Redesigning an antibody Fv against a transglycosylase SLT domain

The starting design is an antibody Fv whose heavy chain (HC) and light chain (LC) loops rest on helices and loops of a transglycosylase SLT domain-containing protein from Sphingomonadales. Every structure, gain and loss described here is a computational estimate rather than a measurement.

Target: MGVSASTLDAVTAHGESRNRDYINGRPVTSPAGARFAMQVMPETARDPGFGLRPANPNDPADMNRLGREYRAEMQRRYGGDLRKMWAAYNMGPGAFDRLLARHGEHGWFANAPPETRKYISGNLATLRNR

Starting design: VH: EVQLVESGGGLVQPGGSLRLSCAASGFLFSVSFMHWVRQAPGKGLEWVASISVDRSKTSYADSVKGRFTISADTSKNTAYLQMNSLRAEDTAVYYCARLENFPSKNPDYDYYWGQGTLVTVSS VL: DIQMTQSPSSLSASVGDRVTITCRASQSIYNYLAWYQQKPGKAPKLLIYSADRLASGVPSRFSGSRSGTDFTLTISSLQPEDFATYYCQQRYSPNLPLTFGQGTKVEIK

Structure prediction before any mutation:
């Protein structure tokens, strides 16, 4: 009863990169260095945490595999709460845990970084339109 | 500020029971893995048990399976170790710990230990 | 279970010495390894996480490295406050067991 993993992965890739590994033959890369459709950082590829298998940071299929596993881990970590899942994916679970601890269940979203709020709202809109 | 505070240690006879508590603050308890690690006098660190606080997974060292139970109460931000059928070899300082890496664009980690509570099992 | 074989079990060194401690994992653990310092009566203190990342507030004389399943903690110039016991610890396990090396006691010569 819920949104499938493949749907959540598709929405996430859309929100991160419009589901693109390359633009004009060059890897889709954020200013911070996140790569490919799922926008995984090379440091995450090296040490993803949570017992996840590292990825080859130059291989889009492997990086996107890790991105999907990481998204699923965030979903499980936060009890299936999709806003928390995407907050943790976007800003990192450590930073999100501190945000949630500081502001509580009812205050964390309003106090999240504007980038993170926009990311979450955009993904929820994409999900509703699928 | 993250704090982990153990309590409940003491002197107990073999075959007895104790419940240790680990009161947590300064981090999101409900999503954490929490661990108990013990150290017998003059010996090294020995992992005892772990719980995902959402309670989907628990894990125990072979030396304590069937005798010890790890649990958590998210309403009190507290992890517990129920120790039954205690033996002399269970004598140790018991630490609770939170040990996680958080990869992100700003890498981070939570590696925190409590101060420990002494359990002595002696006739 | 993943076994961590730490060596040496103890060593004697003088202030200013370079000290090297090793751990070997019984299988690949990638970078899921931490190093701790422990002084008598105190909880372990994190020095290195992710095999080679220096923890906040830890002096730069401490460093970690990895070659396959072999991990090394190095103290480039031993200071008086570094006399302590050191442990490696892995946290890469499908069944959530943590395992520690047996420890290395660094003593004043």
């Amino acid at each position: 009863m819920g949104v499938s993993a493949s749907t959540l992965d598709a929405v996430t890739a859309h929100g991160e990169s419009r589901n693109r590994d390359y633009i004009n033959g060059r890897p889709v890369t954020s200013p911070a260095g996140a790569r490919f459709a799922m926008q995984v950082m090379p440091e995450t590829a090296r040490d993803p945490g949570f017992g996840l298998r590292p990825a080859n940071p130059n291989d889009p299929a492997d990086m996107n595999r890790l991105g999907r596993e990481y998204r699923a881990e965030m979903q499980r970590r936060y009890g299936g709460d999709l806003r928390k899942m995407w907050a943790a994916y976007n800003m990192g679970p450590g930073a999100f845990d501190r945000l949630l601890a500081r502001h509580g269940e009812h205050g964390w979203f309003a106090n999240a970084p504007p980038e993170t709020r926009k990311y979450i709202s955009g993904n929820l809109a994409t999900l509703r339109n699928r | 500020e993250v704090q982990l505070v153990e309590s409940g240690g003491g002197l107990v006879q073999p075959g007895g029971s104790l419940r240790l508590s680990c009161a947590a603050s300064g981090f999101l308890f409900s999503v954490s893995f929490m661990h108990w690690v013990r150290q017998a006098p003059g010996k090294g660190l020995e992992w005892v048990a772990s719980i995902s606080v959402d309670r989907s997974k628990t894990s125990y060292a072979d030396s304590v399976k069937g005798r010890f139970t790890i649990s958590a109460d998210t309403s009190k931000n507290t992890a517990y170790l129920q120790m039954n059928s205690l033996r002399a070899e269970d004598t140790a300082v018991y630490y609770c710990a939170r040990l996680e890496n958080f990869p992100s664009k700003n890498p981070d980690y939570d590696y925190y230990w409590g101060q420990g509570t002494l359990v002595t099992v002696s006739s | 279970d993943i076994q961590m074989t730490q060596s040496p079990s103890s060593l004697s060194a003088s202030v200013g010495d370079r000290v090297t401690i090793t751990c070997r994992a019984s299988q690949s653990i990638y970078n899921y390894l931490a190093w701790y310092q422990q002084k008598p009566g105190k909880a372990p203190k994190l020095l290195i996480y992710s095999a080679d990342r220096l923890a906040s507030g830890v002096p730069s004389r401490f460093s970690g490295s990895r070659s396959g399943t072999d991990f090394t903690l190095t103290i480039s110039s031993l200071q008086p406050e570094d006399f302590a016991t050191y442990y490696c610890q892995q946290r890469y396990s499908p069944n959530l067991p943590l395992t520690f090396g047996q420890g290395t006691k660094v003593e004043i010569k």

Numbering runs sequentially along each chain, and residues without an HC or LC label belong to the target. The third HC loop spans Asp47, Pro93 and Arg98, while the LC sits along the stretch from Glu43 to Pro54. Each step alters the template, meaning the best design so far.

Q: HC Asn101 hydrogen-bonds to Asp47. Should HC p.Asn101Pro bind worse than the template?

A: Yes, it is predicted to be far worse, with no reliable pose. Proline cannot donate a hydrogen bond and may also distort the loop.

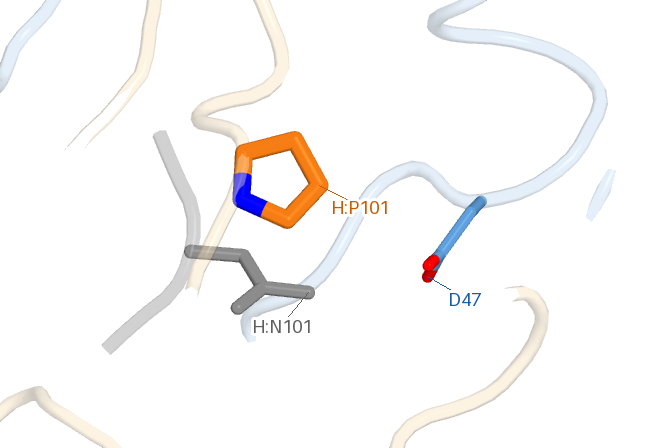
HC p.Asn101Pro beside Asp47, with the old side chain gray, the new one orange and target residues blue. The close-ups each come from a single predicted structure, whose polar contacts are dashed; the discussion ignores those that don't recur across predictions.

Q: HC Leu28 packs against Asp97 and Leu100, and LC Tyr30 against Pro54. LC Tyr32 hydrogen-bonds to the Gly49 and Leu52 backbone, and LC Arg53 pairs with Glu43. Is predicted binding lost with HC p.Leu28His plus LC p.Tyr30Lys, p.Tyr32Leu and p.Arg53Tyr?

A: Yes, it declines sharply, and the placement is uncertain. Lost polar bonds may contribute, but no single substitution can be blamed.

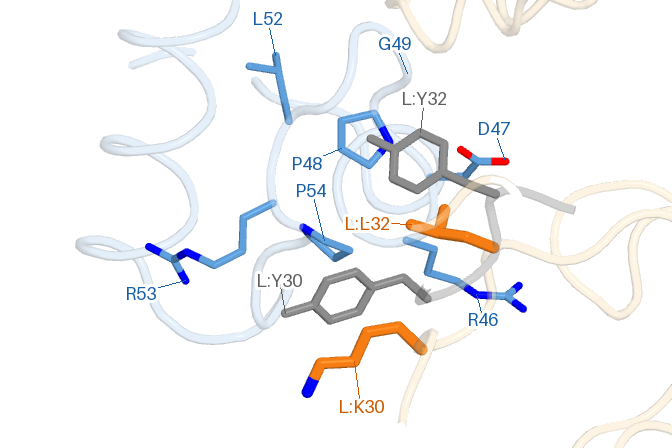
LC p.Tyr32Leu and p.Tyr30Lys near Arg46, Gly49, Leu52 and Pro54.

Q: LC Asp52 forms a salt bridge with Arg46. How does LC p.Asp52Leu affect the bound state?

A: The modelled complex is greatly destabilised, with no dependable pose. Removing the negative charge probably leaves Arg46 and nearby LC Arg53 repelling each other.

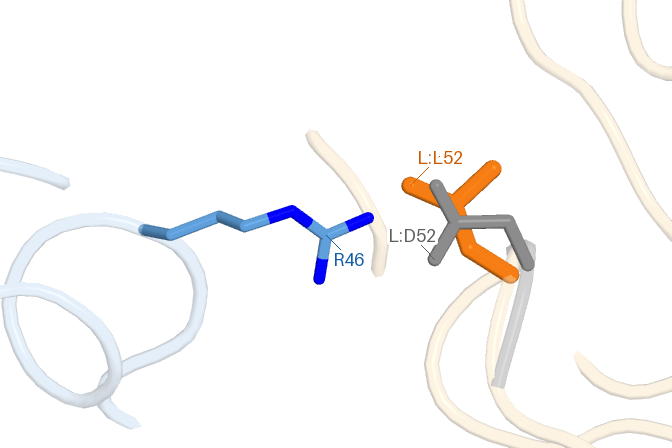
LC p.Asp52Leu beside Arg46, with the variant laid onto the template's pose.

Q: HC Pro103 packs against Thr44, Asp47 and Pro48, and LC Tyr32 lies along Gly49 to Leu52. HC Asn106 and LC Arg91 make no lasting contact. In what direction, if any, do HC p.Pro103His and p.Asn106Tyr with LC p.Tyr32Ser and p.Arg91Lys move binding?

A: Far upward, by prediction, and this becomes the template. HC His103 keeps the packing on Thr44 and a backbone hydrogen bond to Tyr70, and LC Ser32 hydrogen-bonds to Asp47. HC Tyr106 and LC Lys91 make no steady contact.

The pose shifts: HC Phe33 meets Phe50, LC Tyr92 meets Pro54, and LC Asn31 bonds backbone to backbone with Arg46. HC Lys105 leaves Met41, while LC Ser50 and LC Asp52 lose their bonds to Arg46, so that salt bridge is dispensable in this pose. Better seating may explain the gain, which belongs to the whole set.

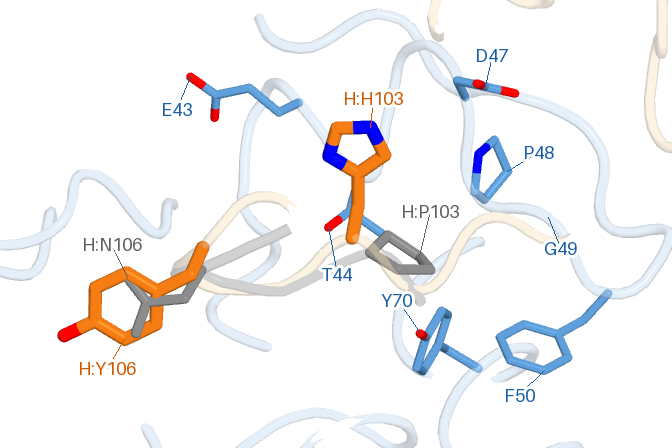
HC p.Pro103His and p.Asn106Tyr with Thr44, Asp47, Pro48 and Tyr70.

Q: HC Phe102 packs against Phe50, Pro93 and Gly94, and HC Asp108 bonds to Arg98 and the Ala95 backbone. LC Tyr30 and LC Tyr92 both touch Pro54. Will HC p.Phe102Leu and p.Asp108Glu with LC p.Tyr30Glu and p.Tyr92Gln engage the target more strongly?

A: No, much less strongly in the model, which finds no settled pose. Stripping aromatic rings from nonpolar surfaces is a plausible cause.

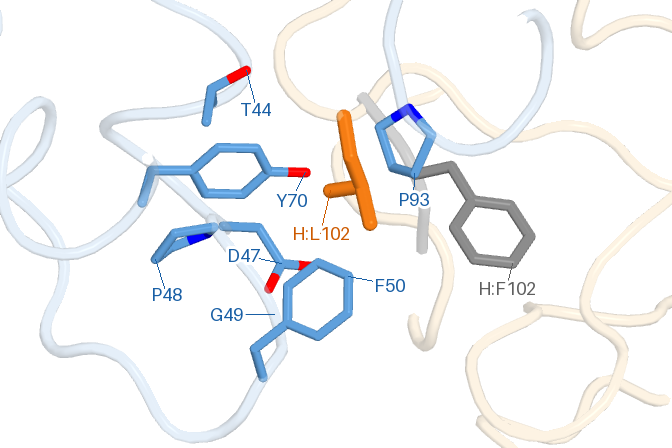
HC p.Phe102Leu near Phe50, Tyr70 and Pro93.

Q: HC Val31 touches Arg77, HC Asp54 pairs with Arg76, and HC Asp108 with Arg98. HC Ser104 grazes Met41, Thr44, Met91 and Gly92. Tighter or looser after HC p.Val31Trp, p.Asp54Gln, p.Ser104Leu and p.Asp108Met?

A: Much looser is the prediction, without a trustworthy pose. The set removes arginine partners and adds bulk, and either could be responsible.

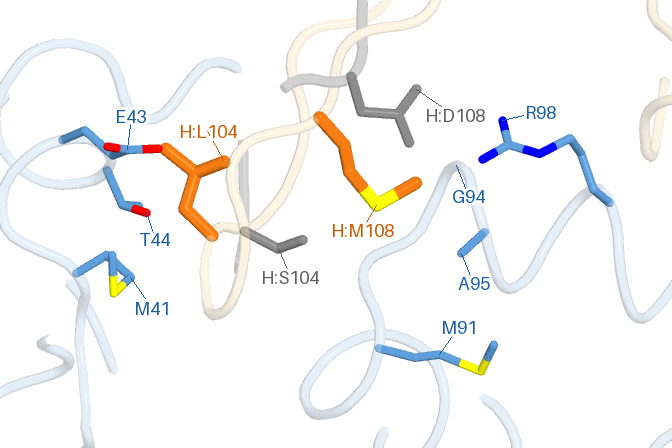
HC p.Ser104Leu and p.Asp108Met near Met41, Thr44, Ala95 and Arg98.

Q: LC Ser32 hydrogen-bonds to Asp47. Should LC p.Ser32Asn bind worse than the template?

A: Yes, far worse as computed, and its placement is unresolved. Asparagine can also donate hydrogen bonds, but perhaps not with the geometry this pose needs. Size alone is a doubtful explanation, since tyrosine fits here in the starting pose.

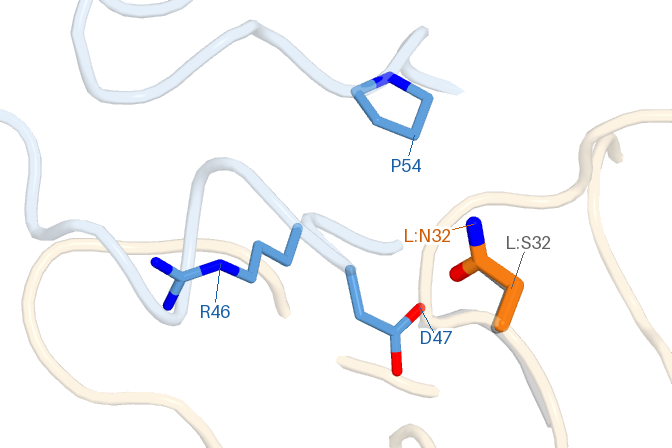
LC p.Ser32Asn near Arg46, Asp47 and Pro54, laid onto the template's pose.

Q: HC Leu28 now touches Arg77, HC Phe33 and HC Phe102 flank Phe50, and LC Tyr30 rests on Arg46 and Pro54. Is predicted binding lost with HC p.Leu28Pro, p.Phe33Tyr and p.Phe102Ile plus LC p.Tyr30Phe?

A: Yes, it falls steeply, and no convincing pose emerges. Packing around Phe50 may be disturbed, though the substitutions cannot be separated.

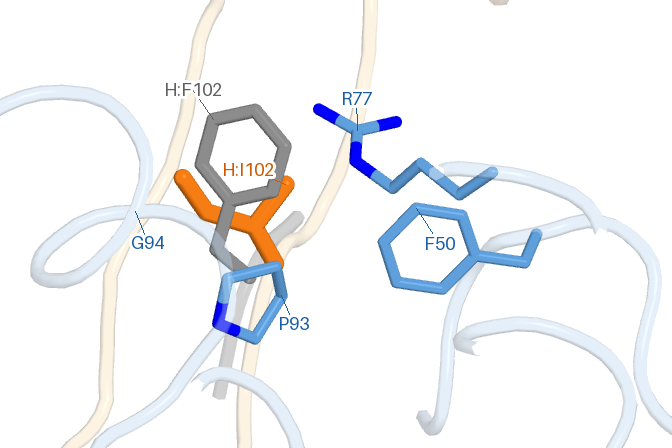
HC p.Phe102Ile among Phe50, Arg77, Pro93 and Gly94.

Q: HC Asp54 forms a salt bridge with Arg76. How would you characterise the impact of HC p.Asp54Glu on the bound state?

A: It is predicted to be strongly destabilised, leaving the pose in doubt. The charge is unchanged, so the extra methylene may misplace the carboxylate or alter the loop.

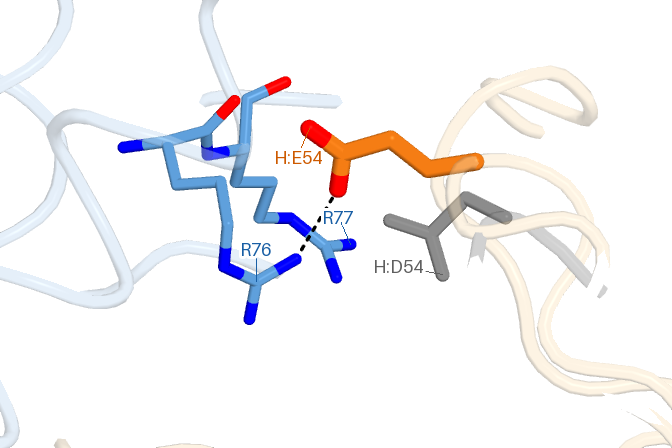
HC p.Asp54Glu beside Arg76 and Arg77.

Q: HC Phe102 lies against Phe50, Pro93 and Gly94. Which way, if any, does HC p.Phe102Pro move binding?

A: Steeply downward in the model, with no clear placement. A broad aromatic ring likely covers this patch better than smaller aliphatic side chains, and proline also constrains the backbone.

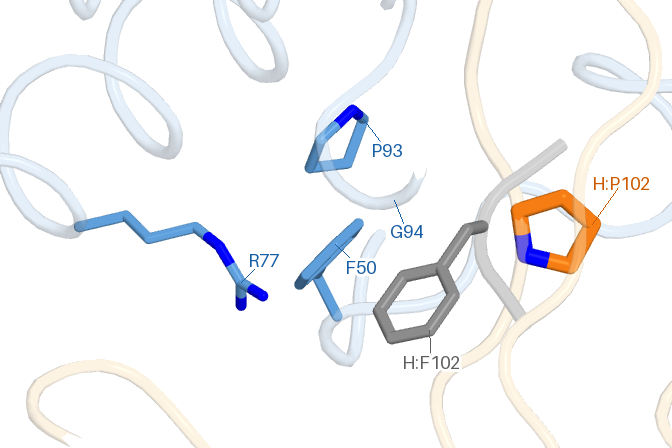
HC p.Phe102Pro among Phe50, Arg77, Pro93 and Gly94.

Q: LC Pro97, in the third LC loop, has no persistent target contact. Will LC p.Pro97Ile let the binder engage more strongly?

A: Yes, it is predicted to engage more strongly and becomes the template. LC Ile97 makes no steady contact either, so contacts do not explain the gain. An effect on loop shape is possible.

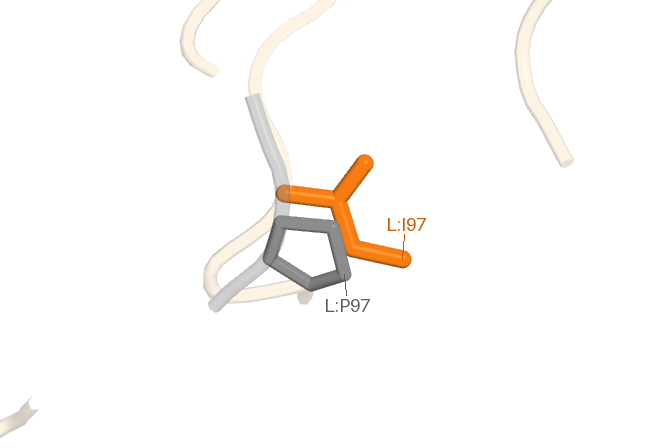
LC p.Pro97Ile, with no target residue close enough to be drawn.

Q: HC Glu100 hydrogen-bonds to the Phe50 backbone, LC Tyr30 and LC Asn31 rest on Arg46, and LC Ser50 bonds to Asp47. Tighter or looser after HC p.Glu100Ser with LC p.Tyr30His, p.Asn31Gln and p.Ser50Phe?

A: Far looser, as modelled, and no pose is credible. Lost hydrogen bonds or crowding at Asp47 could each contribute.

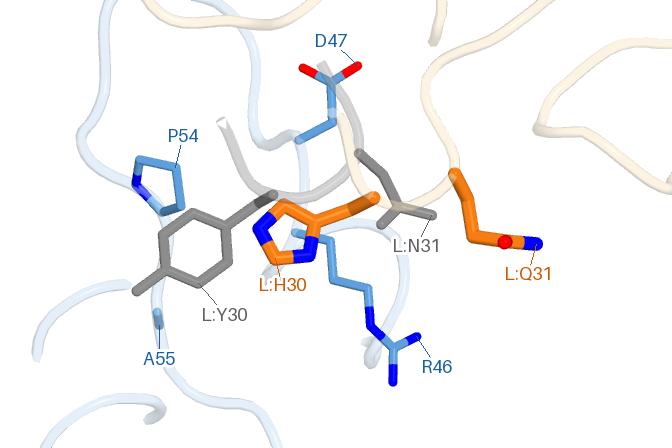
LC p.Tyr30His and p.Asn31Gln near Arg46, Asp47, Pro54 and Ala55.

Q: LC Ser50 both packs against Asp47 and hydrogen-bonds to it. Should LC p.Ser50Ala bind worse than the template?

A: Yes, much worse by prediction. Alanine keeps the packing but loses the bond, suggesting that the hydroxyl matters. LC Arg66 also comes near the like-charged Arg46, and HC Lys105 loses contact with Ala32.

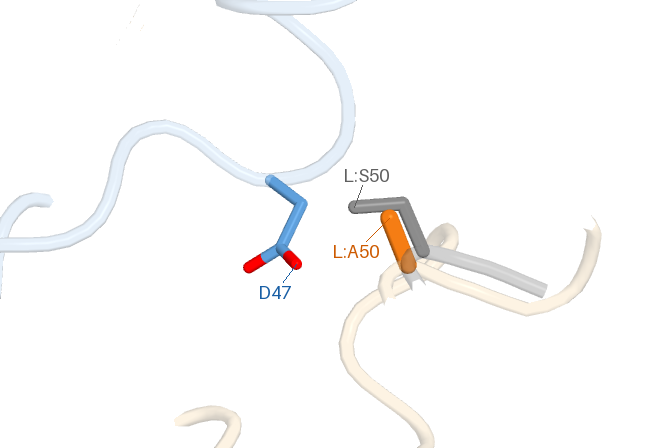
LC p.Ser50Ala beside Asp47.

Q: HC Asp54 pairs with Arg76, HC Asn101 bonds to Asp47, HC Ser104 brushes Thr44, and LC Tyr30 touches Arg46 and Pro54. Is predicted binding lost with HC p.Asp54Glu, p.Asn101Glu and p.Ser104Asp plus LC p.Tyr30Phe?

A: Yes, it drops heavily, with no reliable placement. HC p.Asp54Glu was already unfavourable alone, and the added acids may be repelled by Asp47.

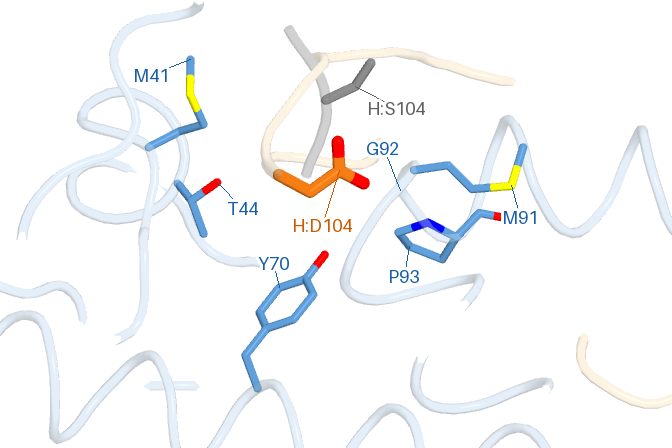
HC p.Ser104Asp among Met41, Thr44, Tyr70, Met91, Gly92 and Pro93.

The best design carries HC p.Pro103His and p.Asn106Tyr with LC p.Tyr32Ser, p.Arg91Lys and p.Pro97Ile. It is predicted to bind far better than the start, with a confidently modelled interface.

Final design: VH: EVQLVESGGGLVQPGGSLRLSCAASGFLFSVSFMHWVRQAPGKGLEWVASISVDRSKTSYADSVKGRFTISADTSKNTAYLQMNSLRAEDTAVYYCARLENFHSKYPDYDYYWGQGTLVTVSS VL: DIQMTQSPSSLSASVGDRVTITCRASQSIYNSLAWYQQKPGKAPKLLIYSADRLASGVPSRFSGSRSGTDFTLTISSLQPEDFATYYCQQKYSPNLILTFGQGTKVEIK

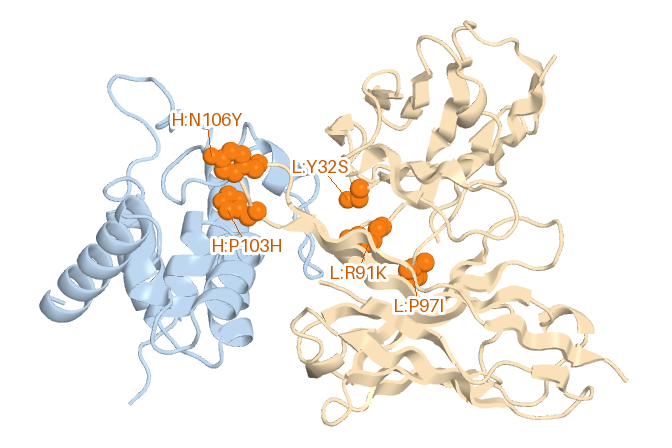
The final complex, with the target pale blue, the binder pale orange and changed side chains as orange spheres.

The predictions favor neutral hydrogen-bond donors around Asp47: HC Asn101, LC Ser32 and LC Ser50. They favor aromatic cover over Phe50, Pro93 and Gly94, especially from HC Phe102, and a short acid, HC Asp54, facing Arg76. With support only from grouped substitutions, they also favor HC His103 against Thr44 and Tyr70, HC Asp108 at Arg98, and LC Tyr30 and LC Tyr92 over Pro54. Away from the contacts, they prefer isoleucine to proline at LC 97.

They argue against proline at HC 101 or HC 102, removing the LC Ser50 hydroxyl and, less certainly, placing acids near Asp47. Even modest lengthening at HC 54 or LC 32 is disfavored in this pose.